How a two-helix minibinder meets a CGGC domain protein, one replacement at a time

The target is a CGGC domain-containing protein from Methanosarcinaceae, possibly a single domain of it. The binder is an 88-residue minibinder whose contacts come mostly from two helices.

Target sequence: MSQETQSPISGQISEKPLKIALVRCHIVAEVCPGIGCFKAFNNKTVAFSNYNDSAELIAAFTCGGCSGRRVHRLCKSVQKFGADVVHLSSCMCKDMDGYSRCPHIDSIKKMIEDLGLFVVEGTHH
Starting binder sequence: SDDDDDDDDDDEELIRIMVEQMKQTVKSMLKYAKKEAEENGENSEEVKEIREMLKNFIKSQLKTYKEYFSPEQYEEVVREVREILRES

No binding was measured for anything described here: the structures and the outcomes are all computed predictions.

The site mixes two kinds of surface. One is greasy, with target residues Phe38, Leu57, Ala60, Phe61, Leu74 and Phe81. The other is positively charged, with Lys39, Arg70, Arg73 and Lys80. In the starting model, the binder's first helix sets Asp10 and Glu13 against Arg73, Asp11 against Lys80, and Leu14, Ile17, Met18 and Met29 against nonpolar surface. Its second helix brings Glu49 to Lys39, Met53 to Ile35 and Phe38, and Phe57 to Phe38 and Leu57. Each candidate below changes the best design so far, and a replacement is kept only if the candidate is predicted to beat it.

How would you characterise the effect on binding of Met18 to Val together with Glu49 to Asn? Binding is predicted to suffer, so neither is kept. Met18 rests against the target's Phe81, while Glu49 forms a salt bridge with Lys39 and a hydrogen bond with Asn43. The candidate's modelled position is too uncertain to read new contacts from. Asn has no charge to offer Lys39, which may contribute, but the two replacements can't be separated.

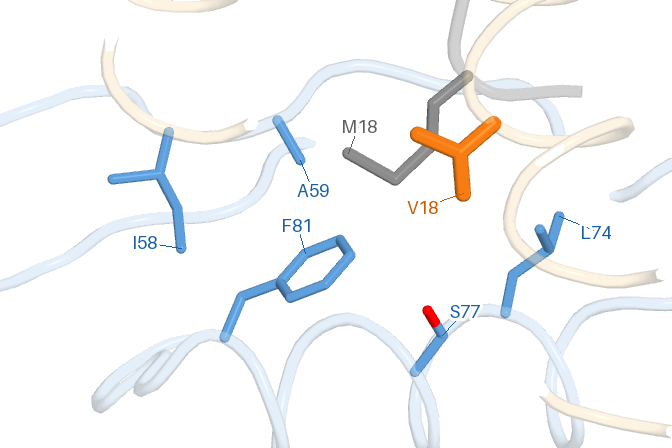
Met18 to Val in close-up, with the old side chain gray, the new one orange, and target residues including Leu74, Ser77 and Phe81 blue. Dashes in these pictures mark polar contacts in a single prediction; the text follows the consensus of the predictions, so the two can differ.

Should Asp10 to Glu be prioritized when choosing which binders to make? There is no particular reason to, as predicted binding is about the same, and Asp10 stays. Asp10 makes a salt bridge with the target's Arg73, whereas Glu10 shows no steady contact in this model. Both side chains carry a negative charge, which may be why so little changes.

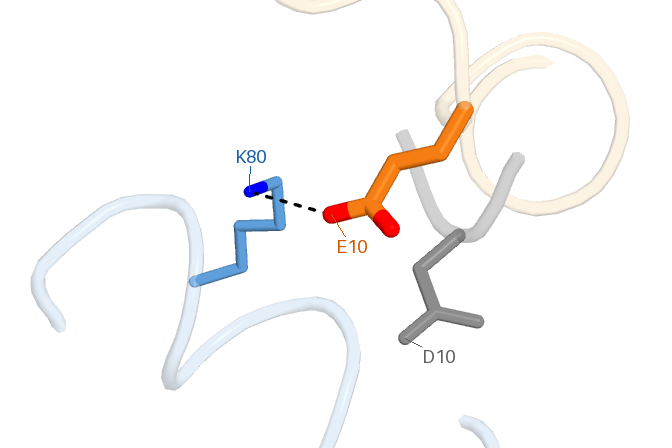
Asp10 to Glu, with the old binder laid onto the new pose and the target's Lys80 shown.

Can you order Leu14 to Met without worrying about losing binding? Yes, binding is predicted to improve, and Met14 joins the best design so far. Leu14 sits against the target's Leu74 and Ser77. Met14 keeps both and adds Arg73, probably because its longer, flexible side chain can cover more surface. Nearby, Asp11 gains a hydrogen bond to Ser77, Ile15 meets Phe81 and Ile17 meets Arg70.

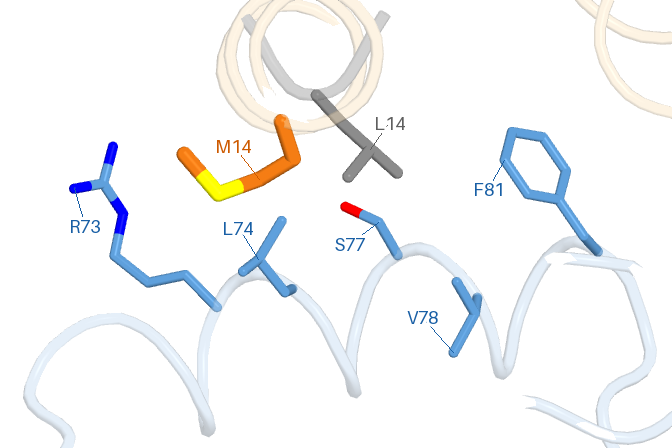
Leu14 to Met beside the target's Arg73, Leu74 and Ser77.

True or false: a candidate with Gln21 to Lys and Phe57 to Gln would outperform the best design so far? False; it is predicted to do far worse, and is dropped. Gln21 touches the target's Phe61 and Thr62 and hydrogen-bonds to Thr62, while Phe57 nestles among Phe38, Leu57 and Ala60. The new model gives no reliable contacts for either position. A polar Gln is probably a poor stand-in for Phe on that greasy surface, though Lys21 may share the blame.

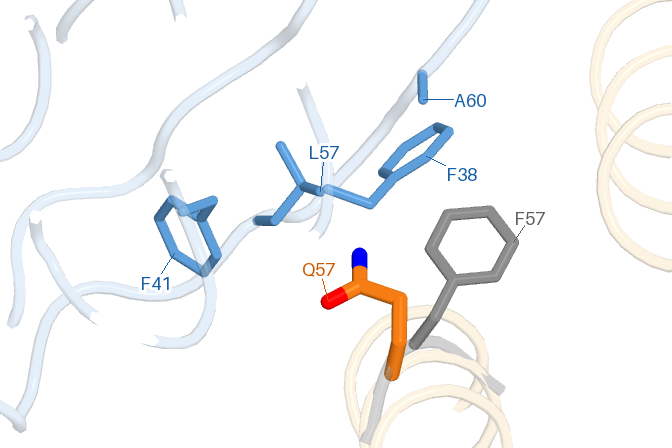
Phe57 to Gln, with the variant laid onto the earlier design's pose near the target's Phe38, Leu57 and Ala60.

What do Asp7 to Trp, Phe57 to Asp and Ser60 to Phe, made together, do to affinity for the target? They are predicted to lower it, so all three are set aside. Asp7 gives up salt bridges with the target's Lys76 and Lys80, and Trp7 lies against Phe81 instead. Asp57 trades Phe57's nonpolar contacts for a hydrogen bond to Asn42. Phe60 meets Glu56 but loses Ser60's hydrogen bond to the backbone of Leu57. The binder's Glu49 also loses its salt bridge with Lys39. Lost charge pairing and lost greasy contact could both matter, and the model doesn't say which counts more.

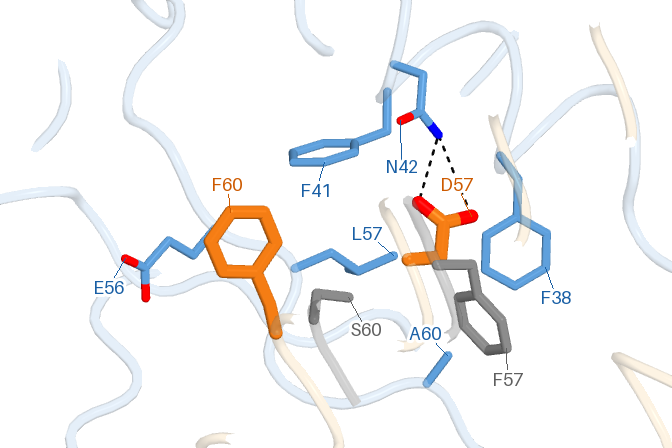
Phe57 to Asp and Ser60 to Phe, with target residues including Phe38, Asn42, Glu56 and Leu57.

Which direction does binding move with Asp10 to Gly, Gln21 to Tyr and Met29 to Lys? Sharply downward, by prediction, and the best design so far stands. These positions respectively supply a salt bridge with Arg73, contacts with Phe61 and Thr62, and nonpolar cover for Ile35 and Phe38, all on the target. The candidate has no dependable pose, so its new contacts remain unknown. Gly10 has no charge for Arg73, and Lys29 puts a charge where a nonpolar side chain sat; either could hurt.

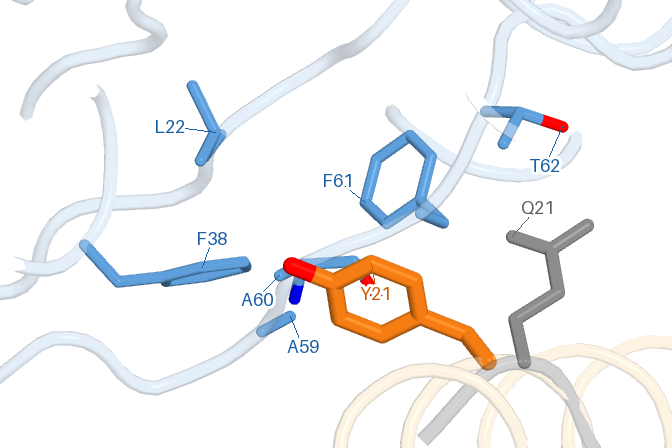
Gln21 to Tyr, with the variant laid onto the earlier design's pose near the target's Phe61 and Thr62.

How would you characterise Asp2 to Pro, Gln61 to Met and Tyr68 to Asn as a set? Predicted binding improves, and all three are carried forward. Residue 2 lies in a loop and has no steady target contact before or after. Gln61 hydrogen-bonds to the backbone of the target's Leu57; Met61 instead covers Leu57, Ile58 and Ala59. Asn68 still touches Phe81, as Tyr68 did. The extra nonpolar contact at 61 is a plausible source of the gain, but the set does not prove it.

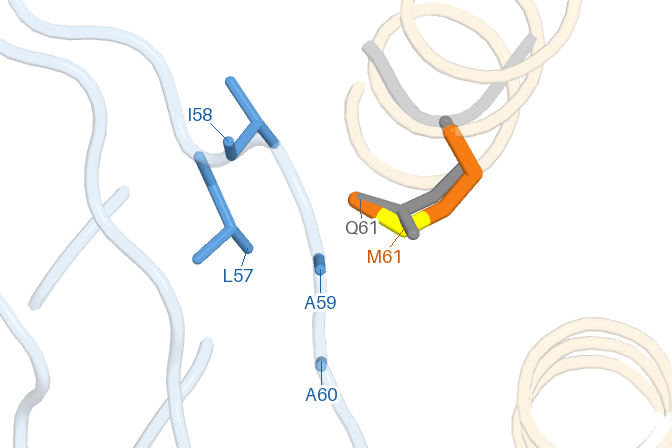
Gln61 to Met beside the target's Leu57, Ile58 and Ala59.

Should Phe57 to Arg, on its own, be prioritized? No, deprioritize it: predicted binding falls by a large margin, and Phe57 stays. The Phe ring lies against the target's Phe38, Leu57 and Ala60. Arg57 leaves no trustworthy pose to inspect, but a charged side chain is likely a poor substitute for an aromatic ring on nonpolar surface. Here the loss belongs to this one replacement.

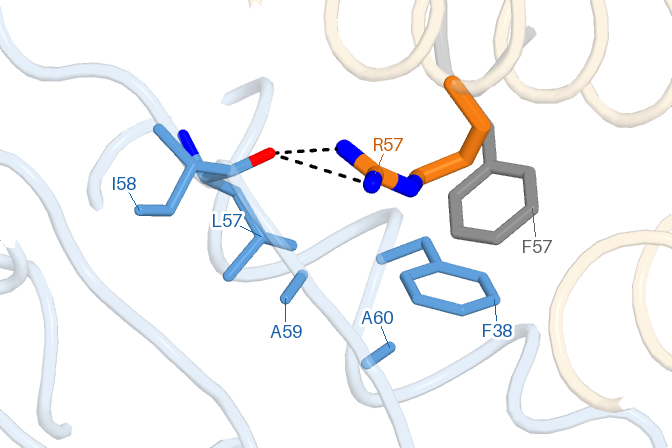
Phe57 to Arg near the target's Phe38, Leu57 and Ala60.

Can you order Met14 to Ile, Ile17 to Gln and Phe57 to Met without worrying? No, binding is predicted to drop, and none is adopted. Ile14 touches the target's Ser77 but leaves Arg73 and Leu74. Gln17 only grazes Leu74, where Ile17 had met Arg70. Met57 keeps Phe38 and Leu57 but loses Ala60. Elsewhere, the binder's Met18 loses Phe81. The smaller nonpolar contact fits the result, without showing which replacement costs most.

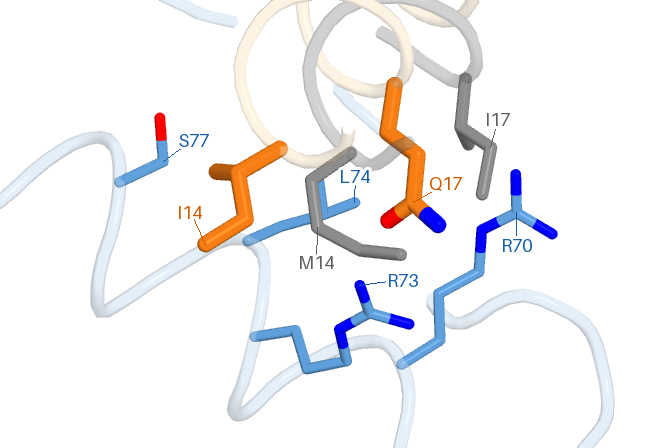
Met14 to Ile and Ile17 to Gln, with the target's Arg70, Arg73, Leu74 and Ser77.

True or false: Asp10 to Glu, tried again now that the surroundings have changed, would outperform the best design so far? False; the two are predicted to tie, and Asp10 remains. This time Glu10 keeps both the salt bridge and the close contact with the target's Arg73. The shared negative charge again offers a simple explanation.

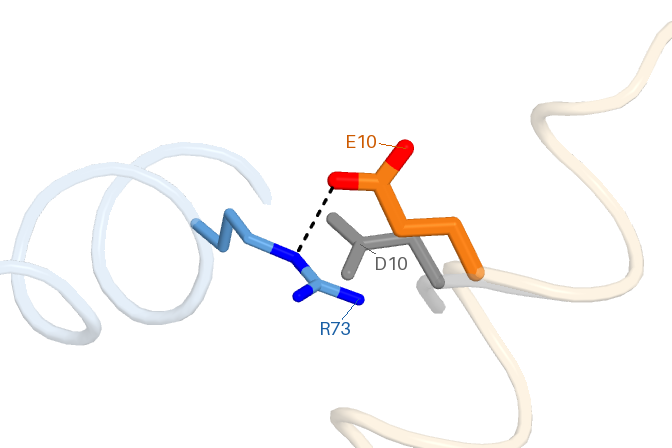
Asp10 to Glu facing the target's Arg73.

What does Met61 to Leu do to affinity? It is predicted to lower it, so Met61 is retained. Met61 spans the target's Leu57, Ile58 and Ala59, while Leu61 holds only Ile58. Both are nonpolar, so the shorter reach of Leu is the likelier problem. The binder's Thr64 also loses its hydrogen bond to the backbone of Ile58.

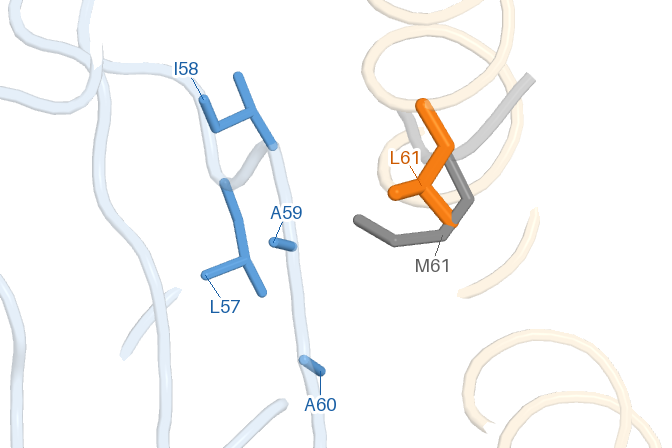
Met61 to Leu beside the target's Leu57, Ile58 and Ala59.

Which direction does binding move with Met53 to Asp and Asn68 to Phe? Downward, the prediction says, and both are discarded. Met53 covers the target's Ile35, Phe38 and Lys39. Asp53 stays near Lys39 and gains a hydrogen bond to Asn42, but gives up Ile35 and Phe38. Phe68 still meets Phe81. Losing nonpolar contact at 53 is a reasonable suspect, though the pair was tested together.

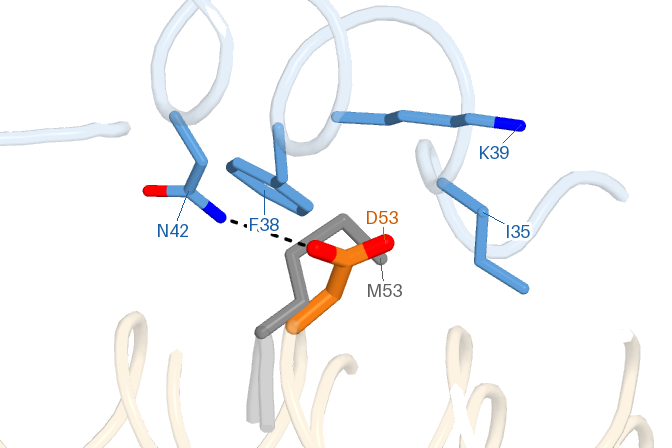
Met53 to Asp near the target's Ile35, Phe38, Lys39 and Asn42.

How would you characterise Met29 to Arg alone? Predicted binding suffers badly, and Met29 stays. Met29 leans on the target's Phe38. The model cannot place Arg29 with confidence, but exchanging a nonpolar side chain for a charged one probably suits this spot poorly.

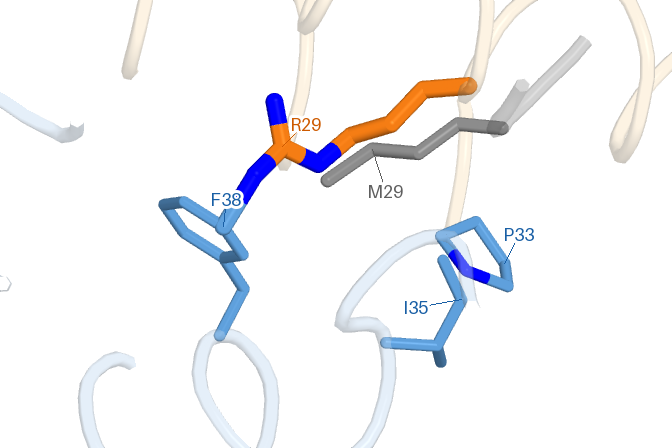
Met29 to Arg near the target's Pro33, Ile35 and Phe38.

Should Gln21 to Glu with Met53 to Ile be prioritized? Yes: predicted binding rises, and both enter the best design so far. Glu21 keeps Gln21's contacts with the target's Phe61 and Thr62 and adds a hydrogen bond to the backbone of Thr62. Ile53 holds the same three residues as Met53. The negative charge of Glu21 may also suit a site rich in Arg and Lys, but the pair leaves the credit unassigned.

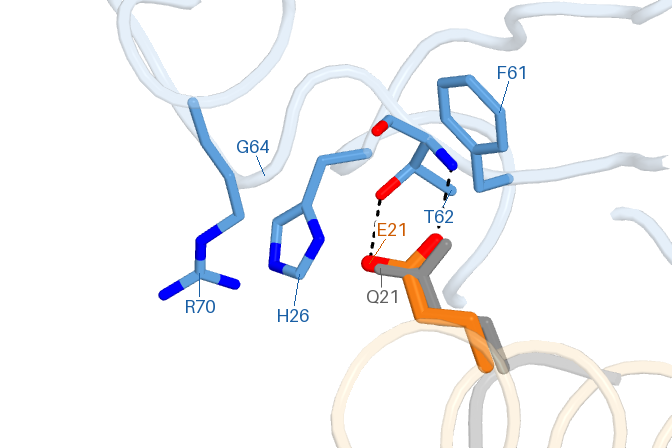
Gln21 to Glu, with target residues including Phe61, Thr62 and Arg70.

Can you order Glu13 to Arg and Met18 to Leu without worrying about losing binding? Yes, binding is predicted to hold steady, though with no gain neither is kept. Arg13 swaps a salt bridge with the target's Arg73 for a like charge nearby. Leu18 keeps Val78 and Phe81 and adds Phe61 and Leu74. The wider contact may offset the charge clash.

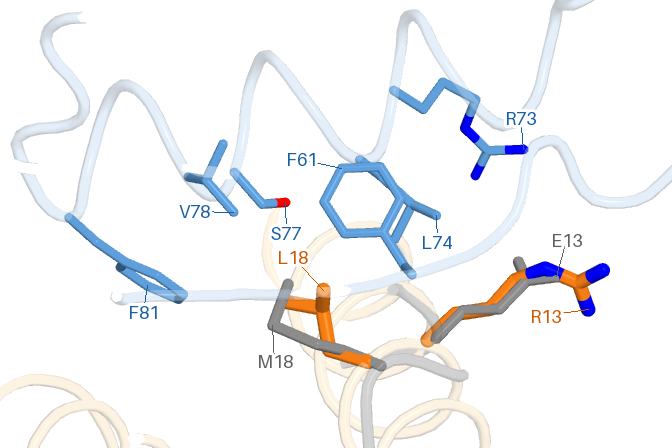
Met18 to Leu and Glu13 to Arg, with target residues including Arg73, Leu74 and Phe81.

True or false: Tyr32 to Phe with Glu49 to Asp would outperform the best design so far? False; a tie is predicted, and the original residues stay. Phe32 keeps Tyr32's contacts with the target's Pro33 and Ile35, and Asp49 keeps the salt bridge with Lys39. An aromatic ring and a negative charge are both preserved, which probably explains the match.

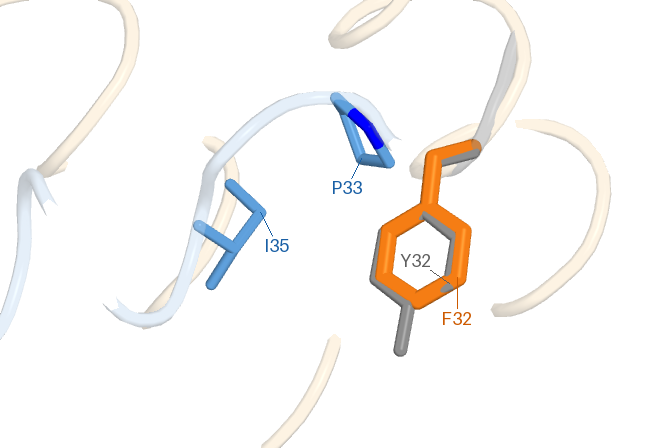
Tyr32 to Phe beside the target's Pro33 and Ile35.

What do Asp10 to Glu, Ile53 to Ala and Asn68 to Tyr do to affinity together? They are predicted to lower it, and none is carried forward. Glu10 keeps its salt bridge with the target's Arg73. Ala53 has only a faint hold on Lys39 and Asn42, losing Ile35 and Phe38. Tyr68 keeps Phe81 and adds a hydrogen bond to its backbone. The small Ala side chain is a likely contributor, but Tyr68 can't be cleared.

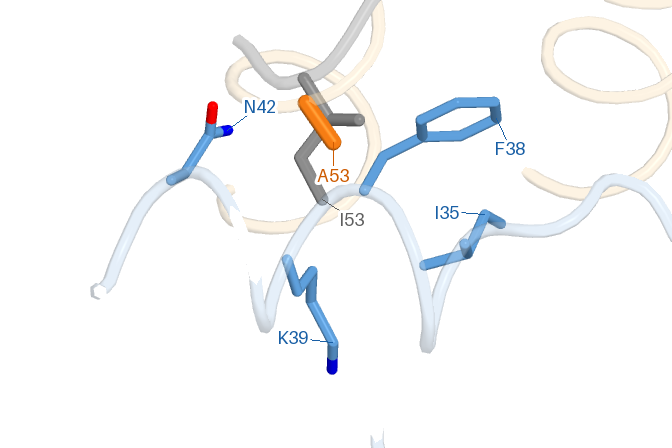
Ile53 to Ala near the target's Ile35, Phe38, Lys39 and Asn42.

The overall best is therefore the design carrying Pro2, Met14, Glu21, Ile53, Met61 and Asn68, predicted to bind far better than the starting binder.

Final binder sequence: SPDDDDDDDDDEEMIRIMVEEMKQTVKSMLKYAKKEAEENGENSEEVKEIREILKNFIKSMLKTYKENFSPEQYEEVVREVREILRES

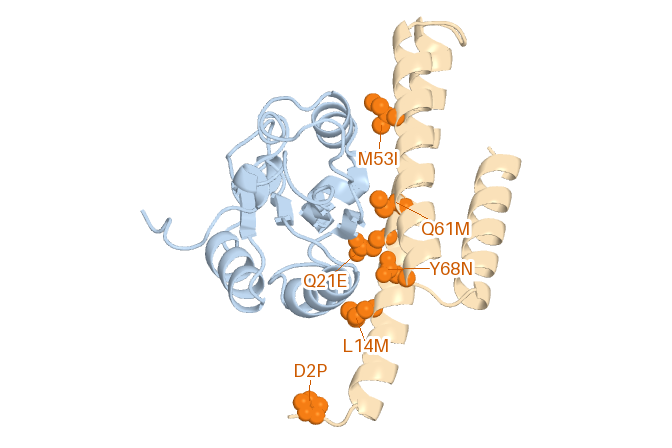
The whole final complex, with the target pale blue, the binder pale orange, and side chains that differ from the start as orange spheres.

What does this target want from a binder? The predictions favor a nonpolar core edged with negative charge. Phe57 is the clearest anchor: Arg alone is heavily penalized, and Gln, Asp and Met all appear in losing combinations. Met29 also matters, since Arg alone costs a great deal and Lys sits in another poor set. At 61, long, nonpolar Met is favored over Leu; at 14, Met is favored over Leu, while Ile is less certain because it was tested in company. Position 53 seems to want a sizeable nonpolar side chain, Ile or Met, rather than Asp or Ala, though every test there was combined.

Around that core, acids suit the target's Arg and Lys residues. Asp and Glu look interchangeable at 10, and apparently at 49. Glu works well at 21, where Lys and Tyr appear only in badly losing sets. Not every acid is indispensable, since Arg13 is tolerated alongside Leu18. An aromatic residue serves at 32, and Met or Leu at 18. The preference at 68 is unresolved. Above all, the predictions advise against placing charge at 57 or 29, or shrinking the nonpolar side chains that cover Ile35, Phe38 and the Leu57 to Ala59 stretch.